The target was the phosphocarrier protein HPr from Borreliaceae.

Target sequence: MVKKEATIKAINGLHVRPASTFVKRAKEYISDVSIEADGKSVSGKSLFRLQTLELSVGKKLLVCADGADEERAANELAELIESFKE

Starting nanobody, numbered sequentially along the chain: QVQLVESGGGLVQAGGSLRLSCAASGYTFSIYDMGWYRQAPGKERELVAGIILSDGSTYYADSVKGRFTISRDNAKNTVYLQMNSLKPEDTAVYYCAALTENDSDFAYWGQGTQVTVSS

All structures and outcomes here came from computation, and no affinity was measured.

Introduced into the starting binder, N102E+D103S was a predicted setback for binding. Both CDR3 residues had made backbone hydrogen bonds to target K27, and the variant could not be placed reliably on the target. Backbone bonds can survive a change of side chain, so an altered loop shape was one possible cause.

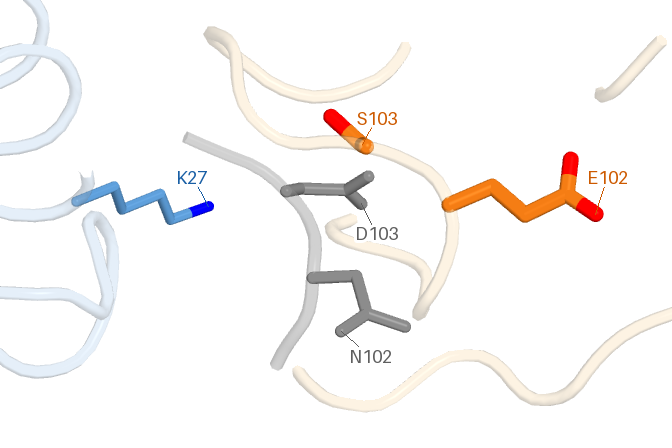
N102E+D103S near target K27, with old side chains in gray, new ones in orange and target residues in blue. These views use one predicted model apiece and draw its polar contacts as dashes; the text follows the consensus of the predictions, so the two can differ.

The second step tried D105R, and modelled binding dropped. In CDR3, D105 had hydrogen-bonded to target S20 and formed a salt bridge with target K24, against which it also packed. No dependable pose emerged with arginine, probably because it brought a positive charge up to that helical lysine.

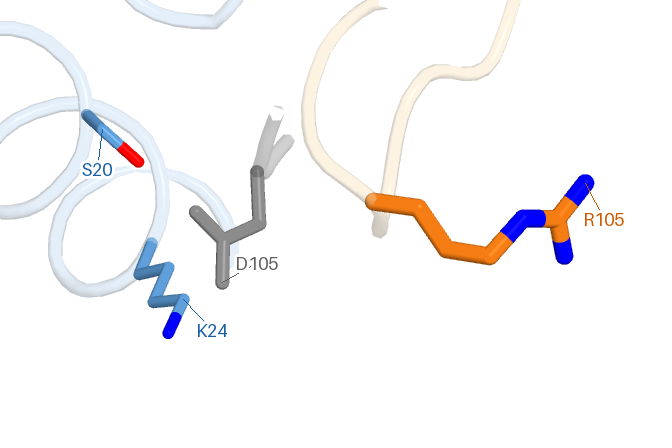
D105R overlaid on the earlier pose, with target S20 and K24.

Against the target, the D33Q+G35L form was predicted to perform worse than the current lead, still the starting design. In CDR1, D33 had packed against target F48 and paired with target R49, while G35 grazed F48. Glutamine removed the charge and leucine added bulk, and either might explain why the pose became uncertain.

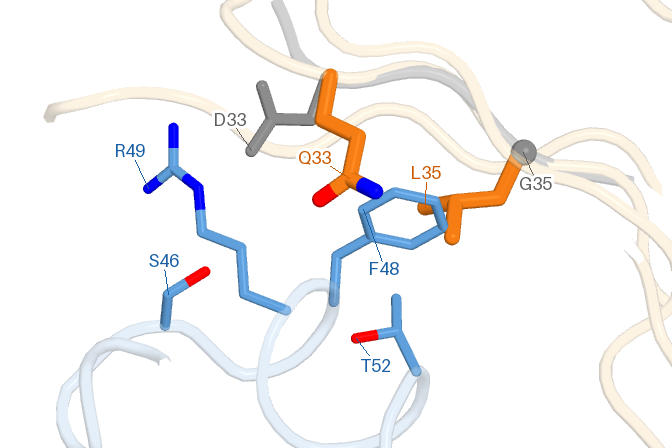
D33Q+G35L overlaid on the earlier pose, with target S46, F48, R49 and T52.

As a result of D33N+I52H+E101R+F106Y, predicted affinity was lost. Binder D33 and the CDR2 residue I52 had both engaged target F48 and R49. In CDR3, E101 had lain at the fringe of target K27 and K45, and F106 had brushed target L47. The variant found no convincing placement, perhaps because it shed negative charge near basic residues.

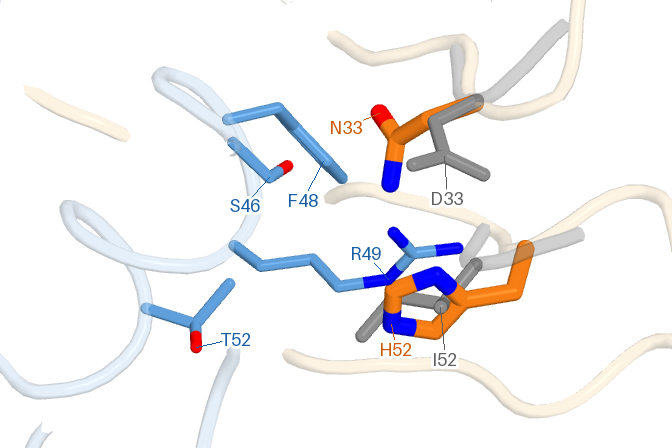
D33N and I52H overlaid on the earlier pose, with target S46, F48, R49 and T52.

The next entry, G35R+E101Q, was computed to be unfavorable for binding. Both original residues had made only glancing contacts, yet the binding mode became unclear. A glycine beside target F48 may have mattered for the room it left, which a long, charged arginine would fill.

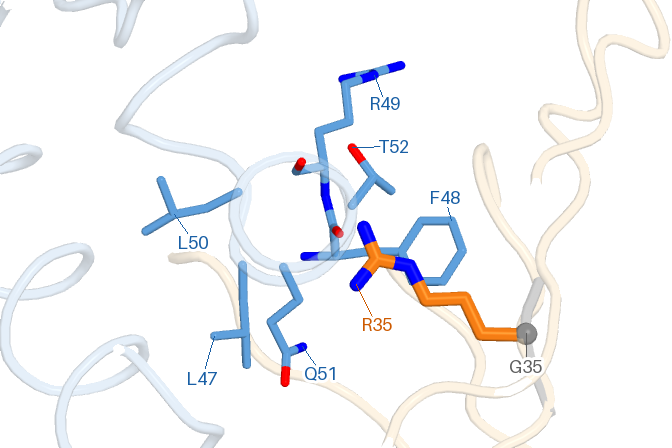
G35R overlaid on the earlier pose, with target L47 through T52.

Introducing G35P+G50S+S54N+E101Q also set predicted binding back. Binder G35 and G50, the latter in CDR2, had both skimmed target F48, whereas binder S54 had no lasting contact. No reliable complex was obtained. Crowding near F48 or a proline-distorted strand was plausible, but the substitutions were not separated.

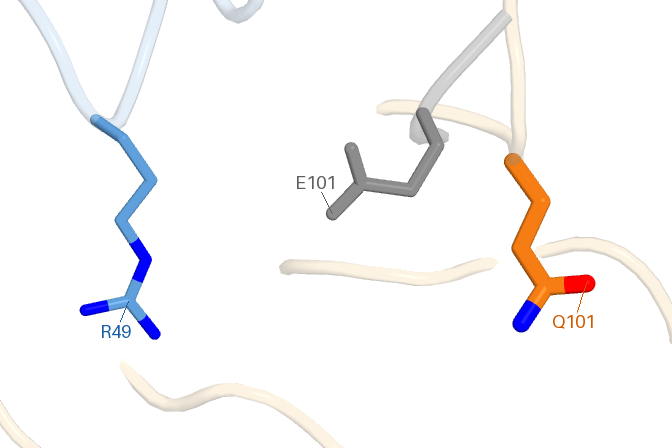
E101Q, shown with target R49.

When L99R+N102V+D103I+D105E was tried, binding fell in the model. The CDR3 residue L99 had rested against target L47 and F48, a hydrophobic patch poorly suited to arginine. The other substitutions changed residues that bonded to target K27, S20 and K24. The pose was left unresolved, and no single cause could be assigned.

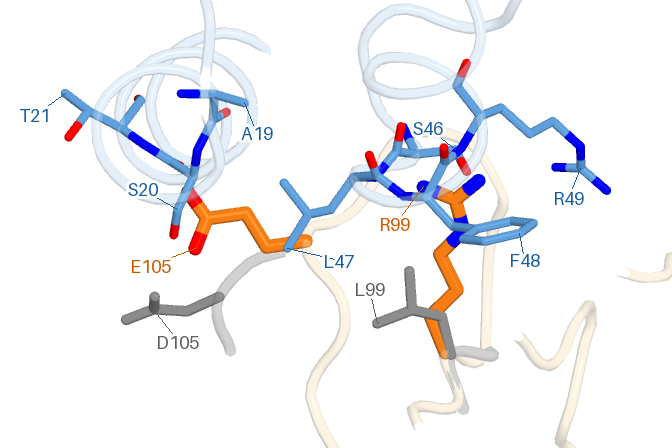
L99R and D105E overlaid on the earlier pose, with target A19 to T21 and S46 to R49.

The F106L form performed on a par with the current lead in the prediction. Phenylalanine had only brushed target L47, and leucine made no persistent contact. Elsewhere, binder Y59 lost its hydrogen bond and packing with target E54, and binder S104 stopped packing against target K24. These contacts apparently counted for little here, and the substitution was not kept.

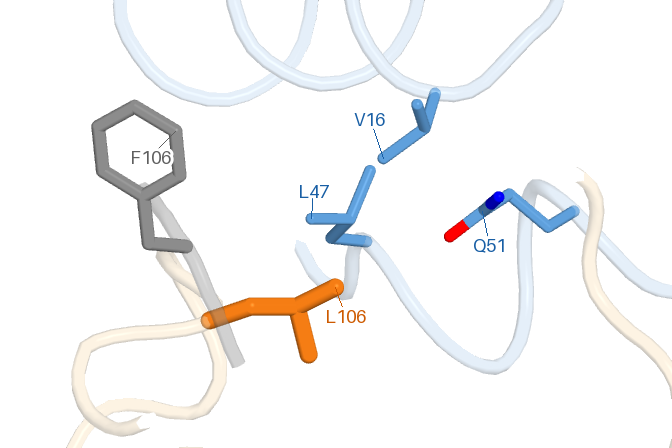
F106L, shown with target V16, L47 and Q51.

With D33I+S54K+D105T+F106Y, computed affinity declined. The substitutions removed the aspartates that had formed salt bridges with target R49 and K24, and added a lysine where the binder had no stable contact. This move toward positive charge, opposite a basic surface, may explain the lack of a trustworthy pose.

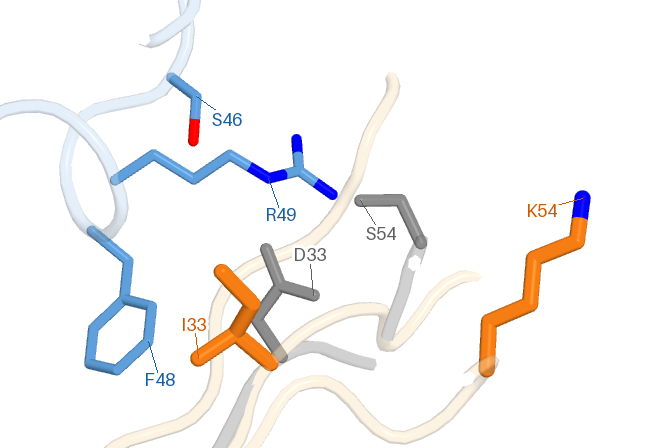
D33I and S54K overlaid on the earlier pose, with target S46, F48 and R49.

The effect of D33W+I51Y+Y59H+L99Y on predicted binding was unfavorable. Binder D33, L99 and, marginally, I51 had all met target F48, while Y59 in CDR2 had packed against target T52 and E54 and hydrogen-bonded to the latter. The variant could not be positioned with confidence, possibly because so many large rings arrived around F48 together.

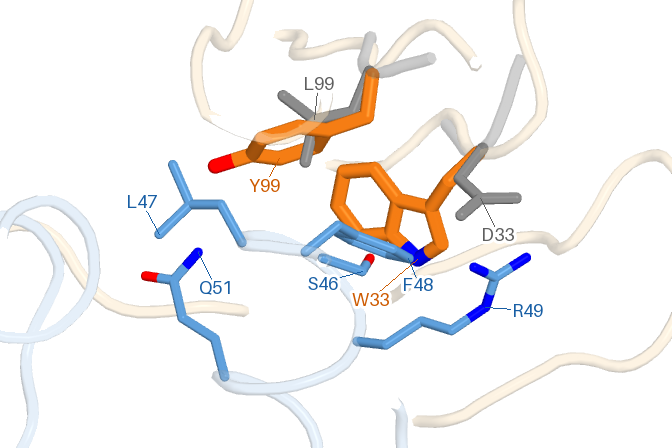
D33W and L99Y overlaid on the earlier pose, with target S46 to R49 and Q51.

Introduced together, F29L+I52E+S104E+D105S improved predicted binding, and this design became the current lead. Position 29 in CDR1 made no regular contact before or after. I52 had packed against target F48 and R49, whereas E52 only grazed target S46 and F48. Positions 104 and 105 gave up their hold on the target helix carrying S20, V23, K24 and K27.

The pose shifted as well. Framework E44 now packed against target N12, and binder Y59 left target E54 for F48 and R49. Framework D62 no longer sat near the like-charged E54. The gain may therefore have come from the new seating, since the substituted side chains themselves touched little.

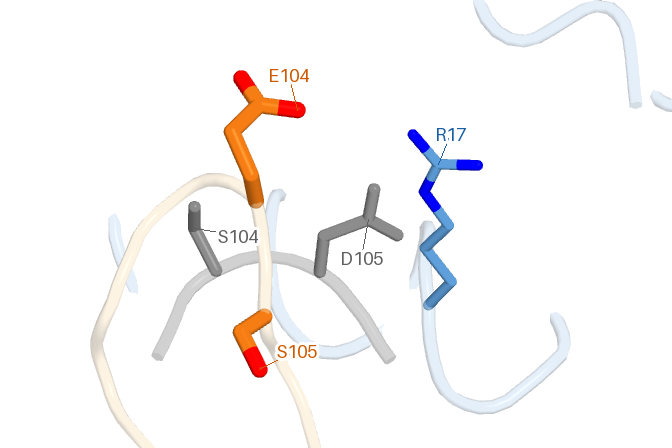
S104E and D105S, with the old binder overlaid on the new pose and target R17 drawn.

The following step tried E52Y+F106Y, and modelled binding dropped sharply. Binder E52 had been at the edge of target S46 and F48, and in the shifted pose binder F106 packed against target V16. No credible pose remained. A hydroxyl might have been awkward at that hydrophobic contact, but the two tyrosines were not tested apart in this step.

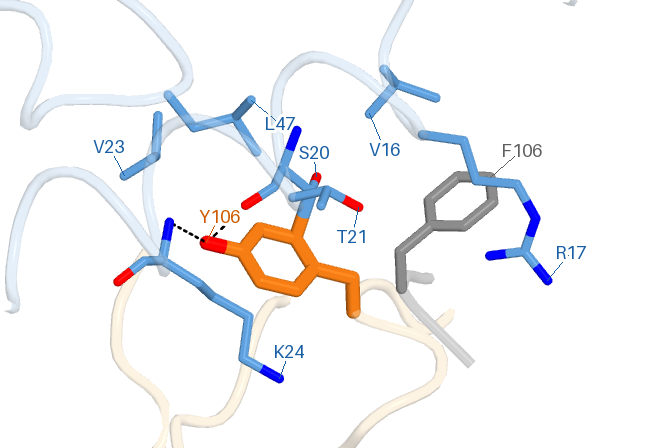
F106Y, shown with target V16, R17, S20, T21, V23, K24 and L47.

The G35W form was predicted to perform far worse than the current lead. Glycine had made only light contact with target F48, and with tryptophan the binder had no well-defined placement. This single substitution supported the inference that position 35 had to stay small, in keeping with the earlier variants carrying leucine, arginine or proline there.

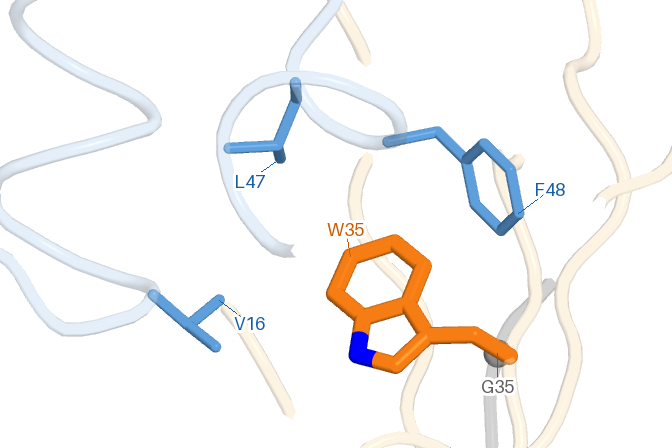
G35W, shown with target V16, L47 and F48.

As a result of E52I, predicted affinity decreased. Restoring the original isoleucine left the pose in doubt, although glutamate had scarcely reached target S46 and F48. The contacts did not explain this, but it showed that a residue's value could depend on the rest of the binder.

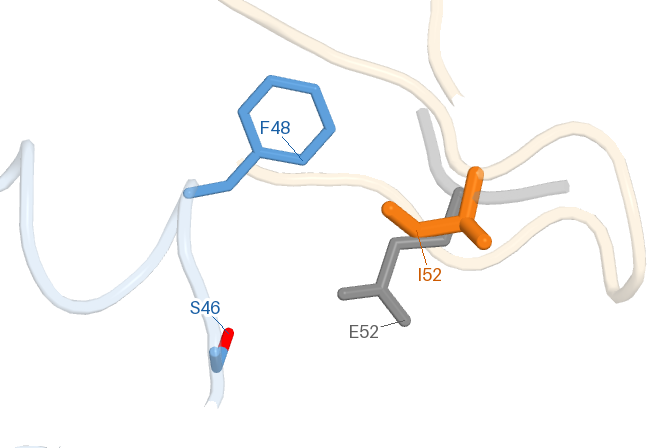
E52I overlaid on the earlier pose, with target S46 and F48.

The entry G50D+Y59E+E104G+F106L was unfavorable for computed binding. It put a carboxylate where binder G50 had skimmed target F48 and loosened CDR3 with a glycine. It also removed the rings of binder Y59, which had lain against target F48 and R49, and binder F106, which had covered target V16. Lost hydrophobic packing was a likely reason that no firm pose emerged.

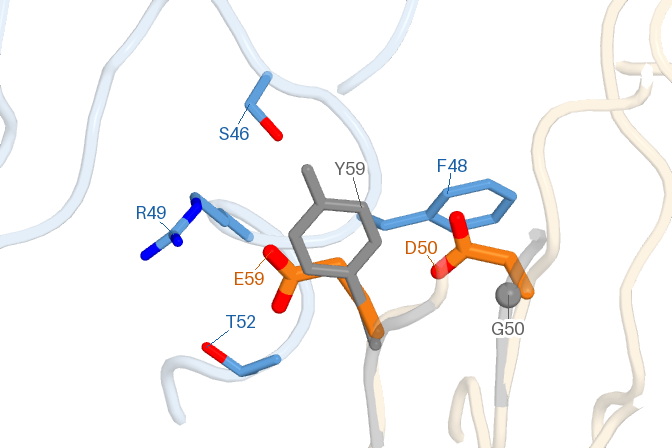
G50D and Y59E overlaid on the earlier pose, with target S46, F48, R49 and T52.

Introduced into the current lead, L99G+E101L was a large predicted setback. Binder L99 had packed against target L47 and F48, while binder E101 had been only loosely near target K27. The complex could no longer be modelled reliably. Glycine would leave the hydrophobic patch uncovered, which seemed the likelier cause, though both substitutions came together.

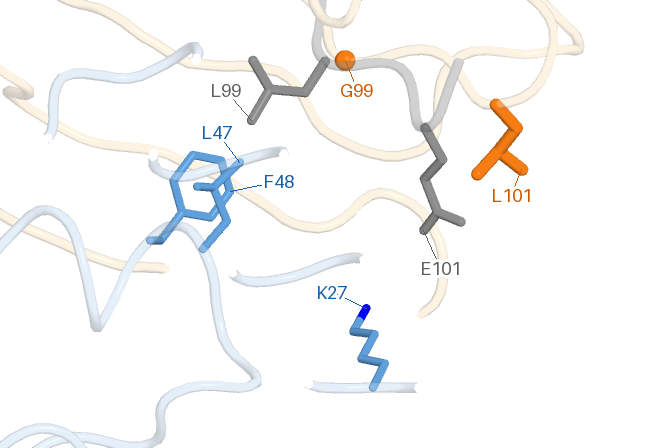
L99G+E101L overlaid on the earlier pose, with target K27, L47 and F48.

When D33V+E52Y was tried, binding rose in the model, and the variant became the current lead. Binder D33 had by then been packing against target F48 without its salt bridge. Valine kept that packing with a nonpolar side chain, and Y52 made a firmer contact with F48 than glutamate had. Both suited an aromatic partner.

The pose moved again. Binder Y32 gained a hydrogen bond to target S46, and binder Y59 and the backbone of D62 bonded to target E54. In exchange, Y59 left target R49 and D62 lost a salt bridge with target K40. E52Y had fared badly alongside F106Y, so its accompanying substitution evidently mattered.

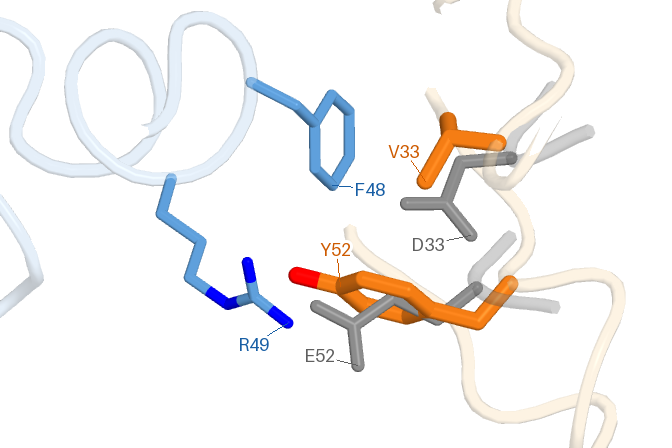
D33V+E52Y, with the old binder overlaid on the new pose and target F48 and R49 drawn.

Against the target, the V33I form was predicted to do worse than the current lead. Both side chains packed against target F48. Binder Y52 gained a hydrogen bond to target R49, but binder Y32 lost its bond to target S46. The extra carbon may have nudged neighboring residues out of a close fit.

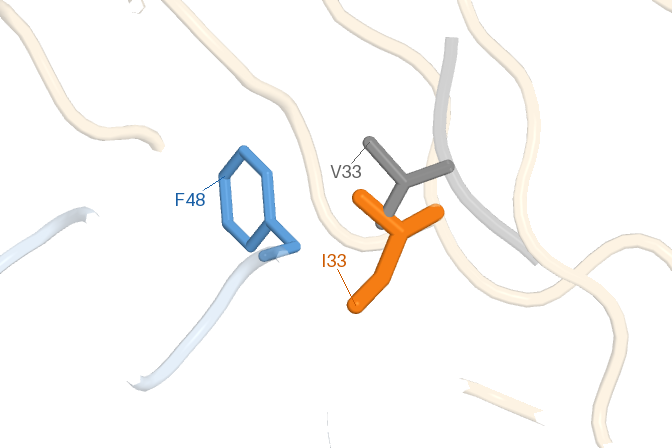
V33I, shown with target F48.

As a result of L99F, predicted affinity increased greatly, and the substitution was kept. In the current lead, leucine had packed against target F48 alone, whereas phenylalanine reached both target L47 and F48. The broader ring probably covered this hydrophobic patch more fully, and here the gain could be credited to a single substitution.

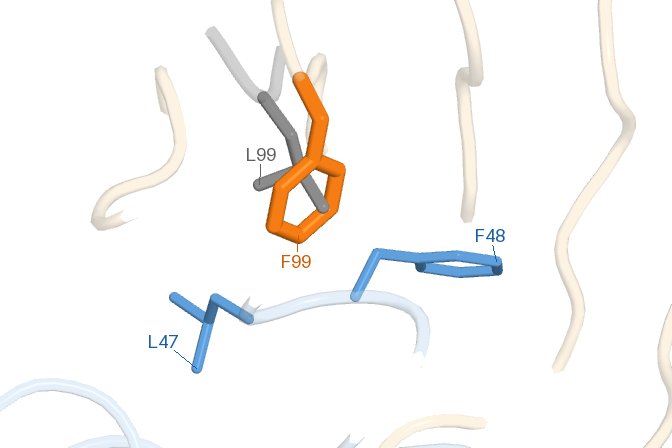
L99F, shown with target L47 and F48.

The best design overall carried F29L+D33V+I52Y+L99F+S104E+D105S. It had a confidently modelled interface and was predicted to bind far better than the starting nanobody.

Final sequence: QVQLVESGGGLVQAGGSLRLSCAASGYTLSIYVMGWYRQAPGKERELVAGIYLSDGSTYYADSVKGRFTISRDNAKNTVYLQMNSLKPEDTAVYYCAAFTENDESFAYWGQGTQVTVSS

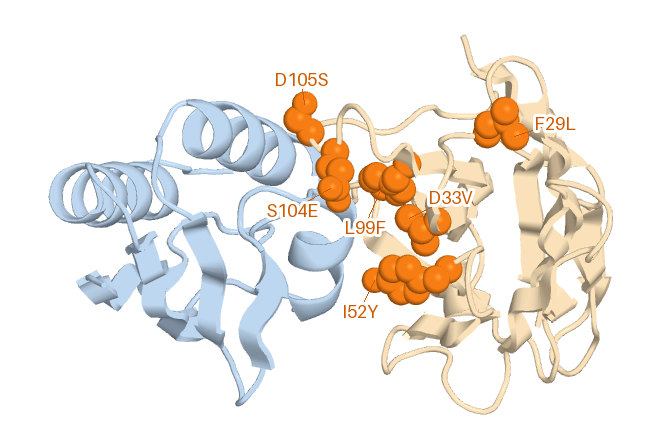
The whole final complex, with the target in pale blue, the binder in pale orange and side chains that differ from the start as orange spheres.

Above all, the predictions favored a close hydrophobic fit around target L47 and F48. The binder supplied it with phenylalanine at 99, a compact valine at 33, tyrosine at 52 and its own framework L47. Framework Y37 and W109 covered target V16, and framework E44 lay against target N12 and H15.

Polar contacts surrounded that core in the final model. Binder Y32 and E104 hydrogen-bonded to target S46, and E104 also made a backbone-to-backbone bond with target L47. Binder Y59 and the D62 backbone bonded to target E54. Along the target helix, binder D103 paired with K27, while binder S105 made a backbone hydrogen bond with S20 and packed against V23 and K24.

The predictions disfavored bulk at binder position 35, isoleucine in place of valine at 33, and positive charge facing target K24. Variants with arginine, glycine or tyrosine at binder position 99, or tyrosine at 106, also fared poorly, though always alongside other substitutions. The starting salt bridges to target R49 and K24 proved dispensable once the pose shifted, while packing around F48 was present in every lead.